Side-chain replacements in a minibinder against a halobacterial GAF and HTH domain protein

Target sequence: MSRIESRSPASVEGRFTEWFRNRPTSLEFWEVLVGDDRLACCFAGESFSSALLRADMGESTRRALENCSTIEAAVGLDERNFAVPLSSVRTLRLREGTRTRRARLTLAWDDDEGGTSWTLSNTNRGDEQADLVAALGERDALTGAEVGIESPRLAFL

Starting binder sequence: SSERERRIRRIARILILELPGGEKELKKGVKRMSEEEIYEYAEEIAEDYGLDLDEVLEAVEIFRRSR

Predicted structure:
């Protein structure tokens, strides 16, 4: 059994699935895979904001990602994909959805140009991904980050 | 139309996309809310998107008044 000292593949340990960013003229679909020391932000398509959300948006990318066992493989699927070191993450927050508000994921991180902050809405429910957030809150790499789950103001709706 | 009117139409689109059931469920939802609940709903969306609260309230009212 050999040790890999200079390079180690990061296994996929979880996935934030079925998220979209609401841009001024389009909806961007993303899958965010979780490894032991980094995330893979994986582009799953784009549609114009006038289009209805469809249940199958991003489905082909979701299937392709199911065959990726490492973060590096997932990043390699599309030129738009990129990795985010967990040590650079400032915020990983899930706000639970209600009948009137989609679940919302806030992901913010430091990069070479300062910081990036994404706010994503789930195309479905997203509530089942709260366990993944809770598990990440226990990671040493995220000790300095805001990691957690919150409720919206009108949770009973 | 004015620039304010364009912003309100954009906010209306955001409201539709934020709600899992789309426009139909948005209309039903806001019609069930009290005035206080509408204010809190609009306030949260204004904070989420950095929007003017009065413009969000105006956009919500579009769906509240609709048939």
């Amino acid at each position: 059994m050999s040790r890999i000292e200079s390079r180690s593949p990061a296994s996929v340990e979880g996935r934030f699935t079925e998220w979209f960013r609401n841009r001024p003229t389009s909806l961007e679909f993303w899958e965010v895979l979780v490894g032991d020391d980094r995330l893979a932000c994986c582009f799953a398509g784009e549609s114009f904001s006038s289009a209805l959300l469809r249940a199958d948006m991003g489905e082909s990318t979701r299937r392709a990602l199911e065959n990726c066992s490492t973060i590096e493989a997932a990043v390699g699927l599309d030129e738009r994909n990129f990795a985010v070191p967990l040590s650079s993450v400032r915020t990983l927050r899930l706000r639970e959805g209600t009948r009137t508000r989609r679940a919302r994921l806030t992901l913010a991180w430091d990069d070479d140009e300062g910081g990036t902050s994404w706010t994503l809405s789930n195309t479905n429910r997203g509530d089942e991904q709260a366990d993944l957030v809770a598990a990440l809150g226990e990671r040493d790499a995220l000790t300095g980050a805001e990691v957690g789950i919150e409720s919206p103001r009108l949770a009973f709706l | 139309s004015s620039e304010r009117e364009r912003r309100i139409r954009r906010i209306a689109r955001i409201l539709i996309l934020e709600l899992p059931g789309g426009e139909k469920e948005l209309k039903k939802g806001v019609k069930r809310m009290s005035e206080e609940e509408i204010y809190e709903y609009a306030e949260e969306i204004a904070e989420d998107y950095g929007l003017d609260l009065d413009e969000v309230l105006e956009a919500v009212e579009i769906f509240r008044r609709s048939r």

The target was the bacterioopsin transcriptional activator GAF and HTH associated domain-containing protein from Halobacteria, possibly a single domain of it. The site combined strand and loop residues, including an arginine cluster (R95, R101, R104, R153) and nonpolar side chains such as L27, L53, L154 and L157. The 67-residue binder met it mainly through the end of helix 1, the following loop and helix 3. All structures and binding outcomes described here were computed, not measured. Each design was built on, and compared with, the best one so far, called the template.

The first design replaced L with E at position 17 and Y with V at position 41, and the predicted verdict was strongly unfavorable. No reliable pose emerged. Binder L17 had rested against target N22, L27 and L53, and Y41 against target R101 and L154. A charge among leucines or the loss of the ring could each have been responsible.

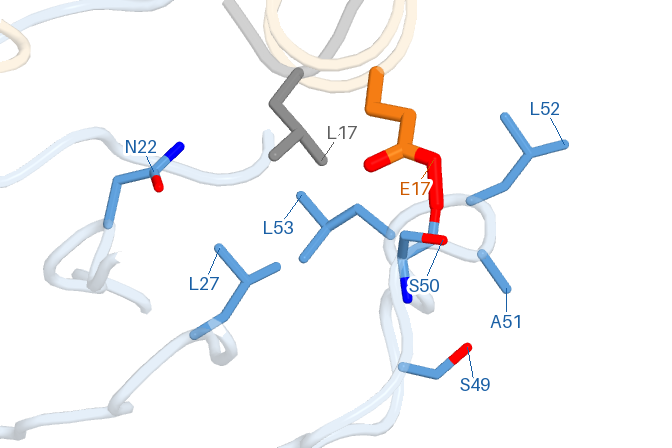
L to E at position 17 near target N22, L27 and L53, with the old side chain gray, the new one orange and target residues blue. Throughout, dashed lines are the polar contacts of just the one model drawn; the discussion ignores those that don't recur across predictions.

Changing D to Q at position 48 was predicted to hurt binding severely. The aspartate, in helix 3, had formed salt bridges with target R95, R101 and R104, and the variant could not be placed with confidence. A neutral amide presumably could not offset so much positive charge.

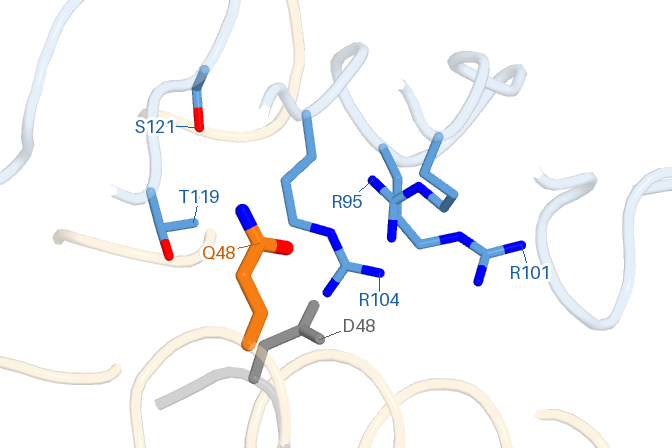
D to Q at position 48, with target R95, R101 and R104.

E to I at position 37, with E to D at position 44, improved predicted binding. Position 37 moved from target L154 to F156, a suitable partner for isoleucine. The shorter acid at 44 kept its salt bridge to target R101 and exchanged one with R95 for one with R153. Neither replacement was tested alone, and both entered the template.

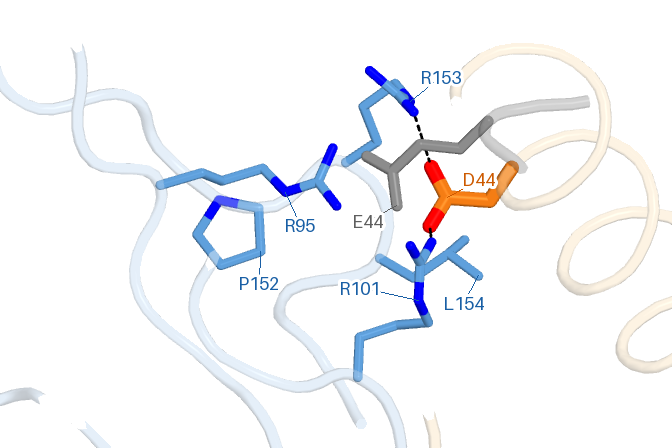
E to D at position 44, with target R95, R101 and R153.

R to Y at position 10 was a probable large impairment. The arginine, in helix 1, had hydrogen bonded to the backbone of target P24. Tyrosine bonded to the backbone of target N22 instead and lay against N22, R23 and P24, while binder P20 left target R101. The added contacts did not explain so poor a result.

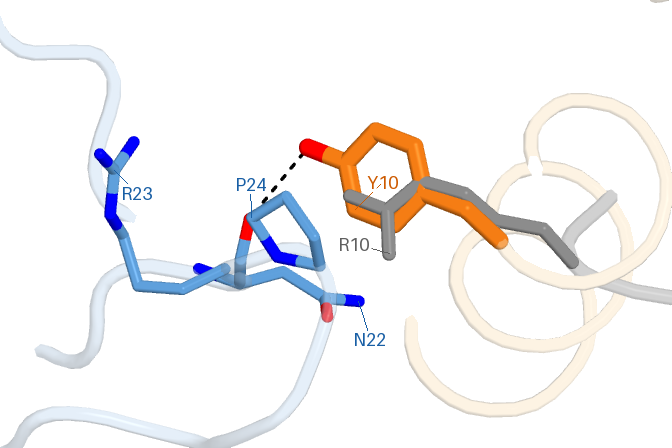
R to Y at position 10, with target N22, R23 and P24.

For E to R at position 18 with E to K at position 40, the computed verdict was strongly unfavorable. Binder E18, at the end of helix 1, had paired with target R101 and hydrogen bonded to S121. Arginine turned toward target F20 and L27, position 40 moved from target L154 to R153, and the pose shifted. Reversing these charges beside an arginine cluster plausibly caused repulsion.

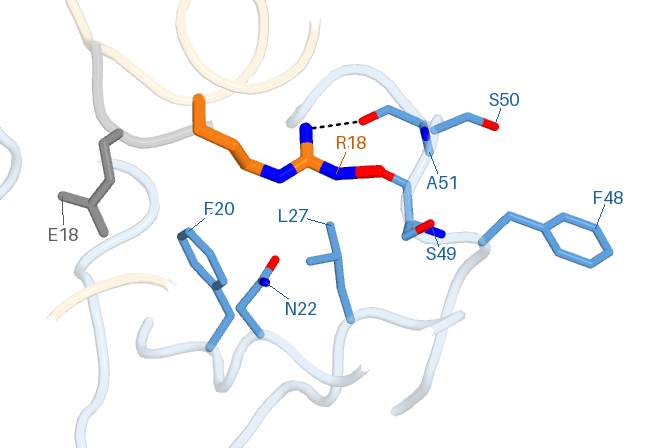
E to R at position 18, with target F20, L27, S49 and A51.

E to K at position 18, together with D to S at position 44, was predicted to hurt binding greatly. No dependable pose remained. Both acids had paired with target R101, and D44 also with R153, so either loss may have mattered.

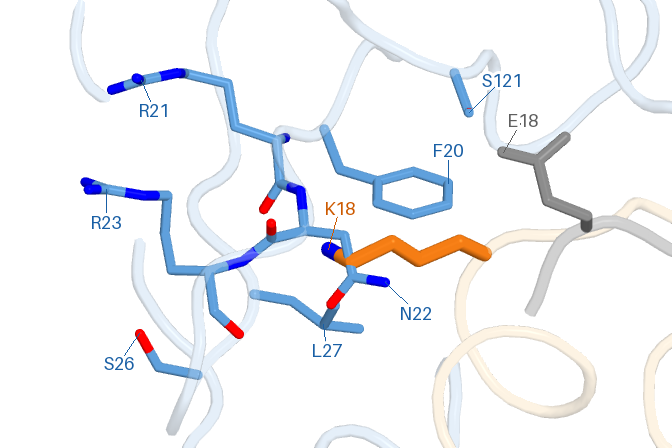
E to K at position 18, with the variant laid onto the earlier design's pose near target F20, L27 and S121.

E to I at position 18 weakened predicted binding. Isoleucine touched target F20 and retained a backbone hydrogen bond to R102, but the links to R101 and S121 disappeared, and binder L17 and L19 also lost contacts. Nonpolar packing apparently did not make up for the missing acid.

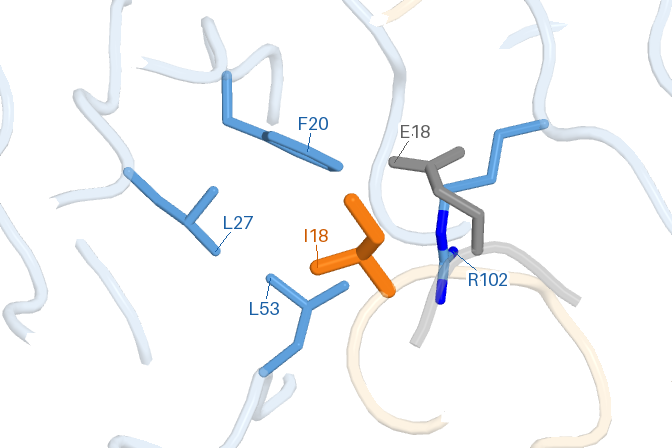
E to I at position 18, with the old binder laid onto the new pose near target F20, L27 and R102.

E to A at position 47 was a probable impairment. The glutamate, in helix 3, had formed a salt bridge with target R153, which alanine scarcely reached. That charge pair therefore seemed useful.

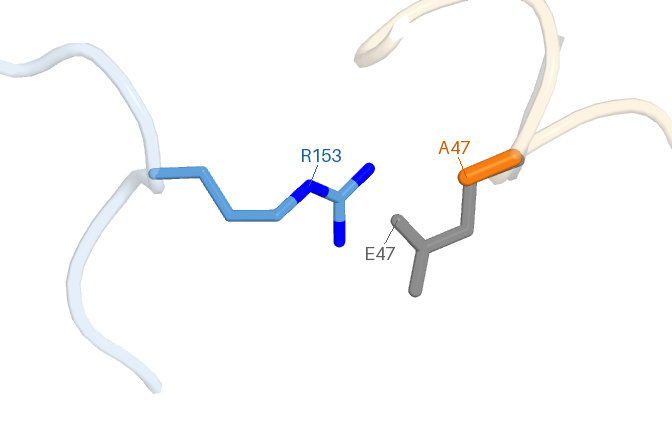
E to A at position 47, with target R153.

For R to E at position 10, the predicted verdict was neutral. The hydrogen bond to target P24 vanished, glutamate found no lasting partner, and binder R13 gained a bond to target N22. The arginine thus appeared dispensable, suggesting that the earlier penalty arose from introducing tyrosine. The template kept R10.

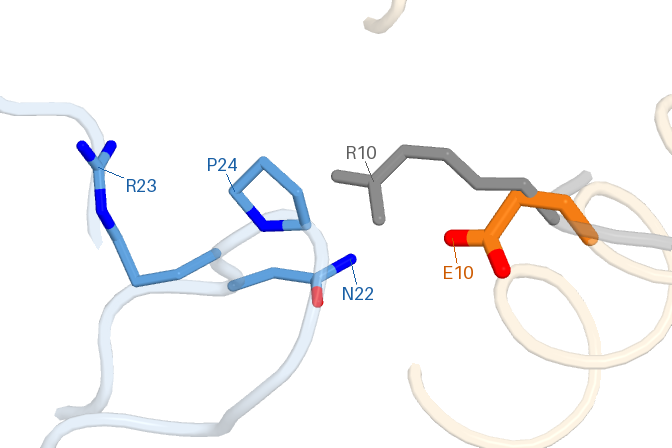
R to E at position 10, with target N22, R23 and P24.

Changing G to A at position 29 was predicted to help binding. Neither residue made steady contact with the target. Alanine favors helices more than glycine does and may have stabilized helix 2. The replacement was carried forward.

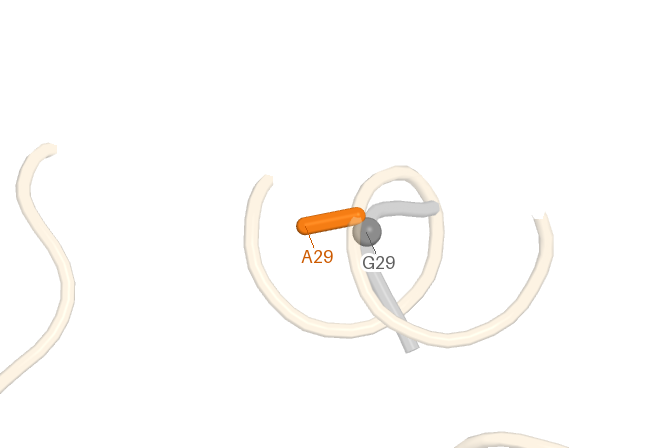
G to A at position 29, with no target residue close enough to be drawn.

L to M at position 17, with Y to E at position 41, sharply weakened predicted binding. The model found no convincing pose. In the template, L17 had touched target L27 and A51, while Y41 had lain against target T100, R101, L154 and L157 and hydrogen bonded to the T100 backbone. Glutamate seemed a poor substitute for that broad ring, although methionine may have shared the blame.

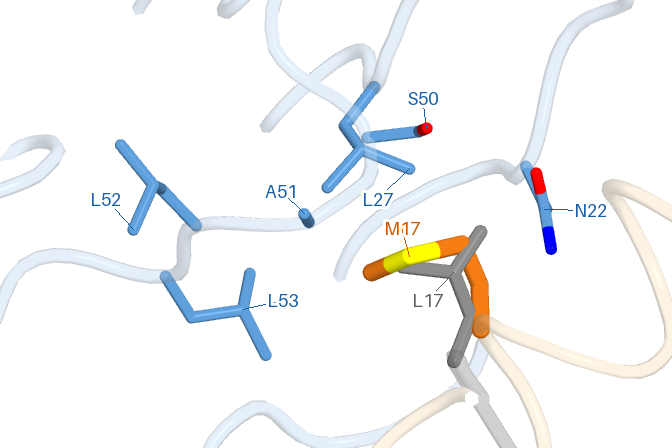
L to M at position 17, with target L27, A51 and L53.

L to I at position 19, with Y to F at position 41, was a probable impairment. Isoleucine, in the loop after helix 1, still met target T100. Phenylalanine, lacking the hydroxyl, made no hydrogen bond and only grazed target T100, R101 and L154. This pointed toward position 41, without excluding a cost of branching near the backbone at 19.

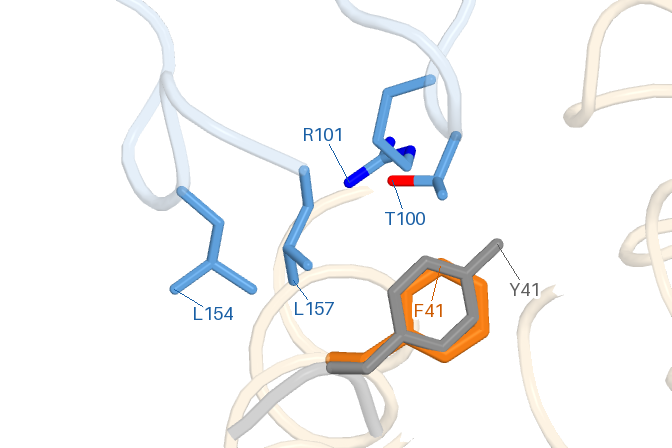
Y to F at position 41, with target T100, R101, L154 and L157.

For D to E at position 48, the computed verdict was unfavorable. Glutamate kept salt bridges to target R95, R101 and R104 but lost the template's bridge to R153 and its packing against R104. Binder E18 also released target S121. Together with the glutamine result, this suggested that both charge and length mattered here.

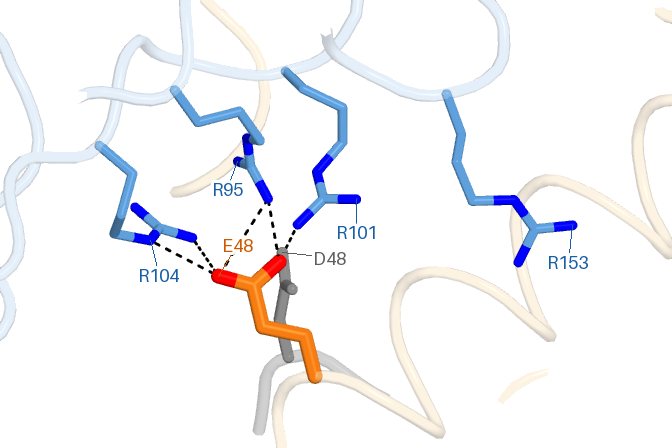
D to E at position 48, with target R95, R101, R104 and R153.

Changing E to Q at position 18 was predicted to hurt binding substantially. Glutamine kept the backbone pairing with target R102, but offered R101 a hydrogen bond in place of a salt bridge and no longer bonded to S121. Binder P20 also left target R99 and T100. Because the two side chains are similar in shape, lost charge was the likeliest cause.

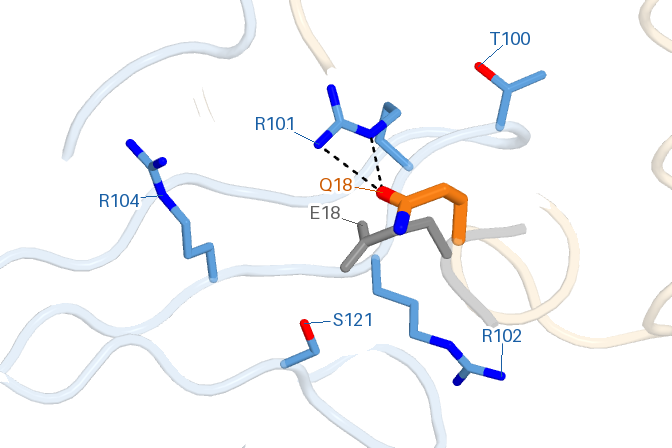
E to Q at position 18, with target R101, R102 and S121.

L to M at position 19 improved predicted binding. Methionine stayed against target T100 and added a backbone hydrogen bond to R102, although binder Y41 lost its bond to T100 and its packing with R101 and L154. The flexible, unbranched side chain may have let the loop settle more closely. This design became the template.

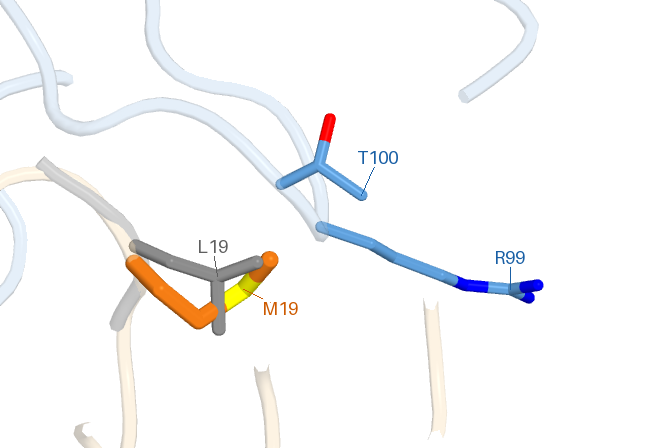
L to M at position 19, with target R99 and T100.

E to D at position 18 was probably a wash. Aspartate preserved the salt bridge to target R101 and the backbone pairing with R102, though not the bond to S121. This supported negative charge as the main requirement at this position. The template kept E18.

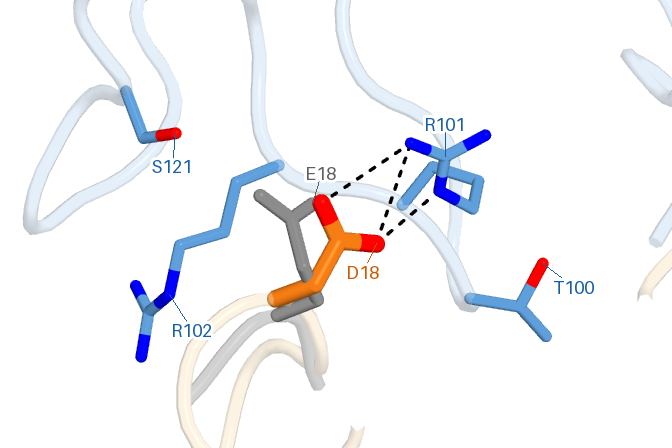
E to D at position 18, with target R101, R102 and S121.

For R to Q at position 13 with Y to Q at position 49, the predicted verdict was unfavorable. Position 13 lost its packing against target A51, while position 49 was only marginally in contact before and after. Binder D44 also lost its salt bridge and backbone bond to target R153. The cost could not be assigned to either replacement.

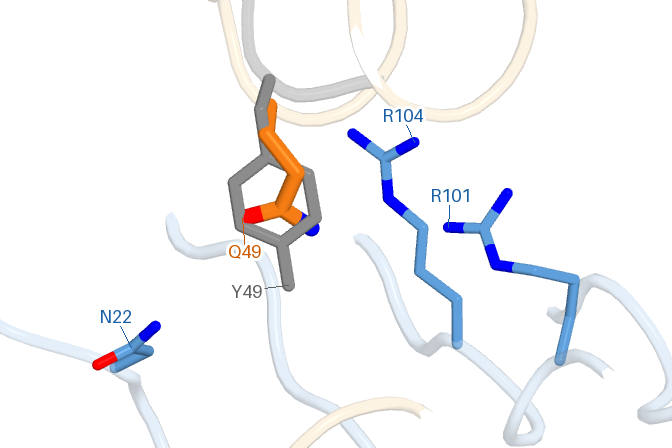
Y to Q at position 49, with target N22, R101 and R104.

Changing M to T at position 33 was predicted to hurt binding. Methionine had reached from the loop before helix 3 to target L157, which threonine only brushed, and binder E18 lost its bond to target S121. A long nonpolar side chain seemed better suited to that leucine.

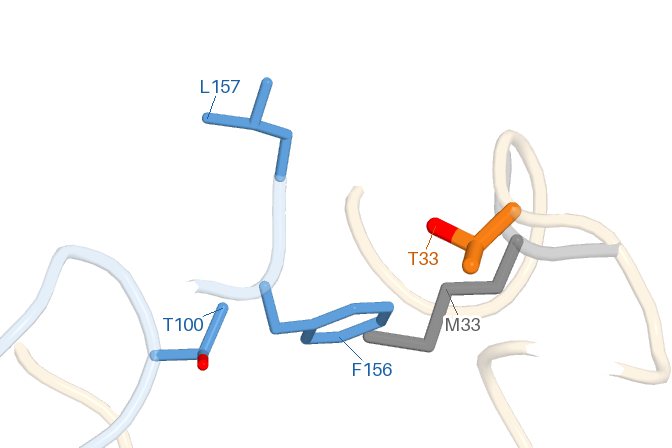
M to T at position 33, with target T100, F156 and L157.

R to M at position 9 had no appreciable effect on predicted binding. Neither side chain engaged the target consistently. Binder R13 gained hydrogen bonds to target N22 and R23, while L17 lost touch with target L53. The replacement was not retained.

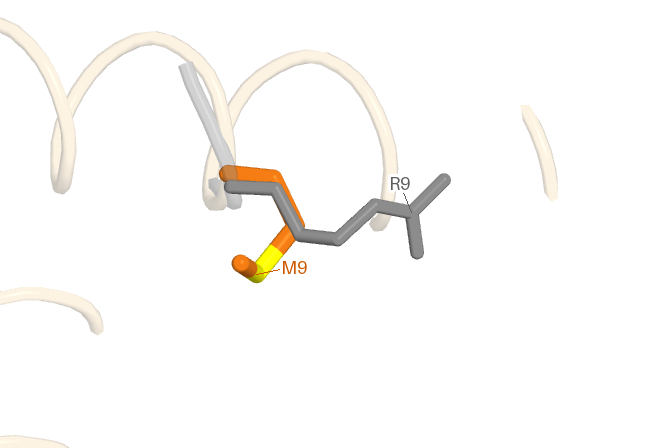
R to M at position 9, with no target residue close enough to be drawn.

The best design carried L to M at position 19, G to A at 29, E to I at 37 and E to D at 44. It was predicted to bind far better than the starting binder, with a confidently modelled interface.

Final binder sequence: SSERERRIRRIARILILEMPGGEKELKKAVKRMSEEIIYEYAEDIAEDYGLDLDEVLEAVEIFRRSR

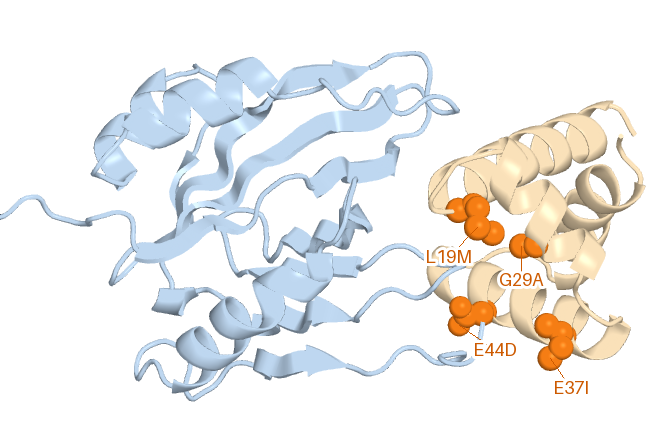
The final complex, with the target pale blue, the binder pale orange and side chains that differ from the start as orange spheres.

Overall, the predictions favored binder acids facing the target's arginines: glutamate or aspartate at 18 for R101, aspartate at 48 within the cluster, and glutamate at 47 for R153. They also favored methionine at 19 beside target T100, in a segment hydrogen bonded to R102, methionine at 33 against target L157, and alanine at 29 within helix 2. Aspartate at 44 and isoleucine at 37 were favored as a pair. Leucine at 17 and tyrosine at 41 appeared worth keeping, although neither was replaced alone. Positions 9 and 10 tolerated methionine and glutamate, respectively. The predictions argued against neutralizing or reversing the acids facing the cluster, lengthening the acid at 48, threonine at 33 and tyrosine at 10.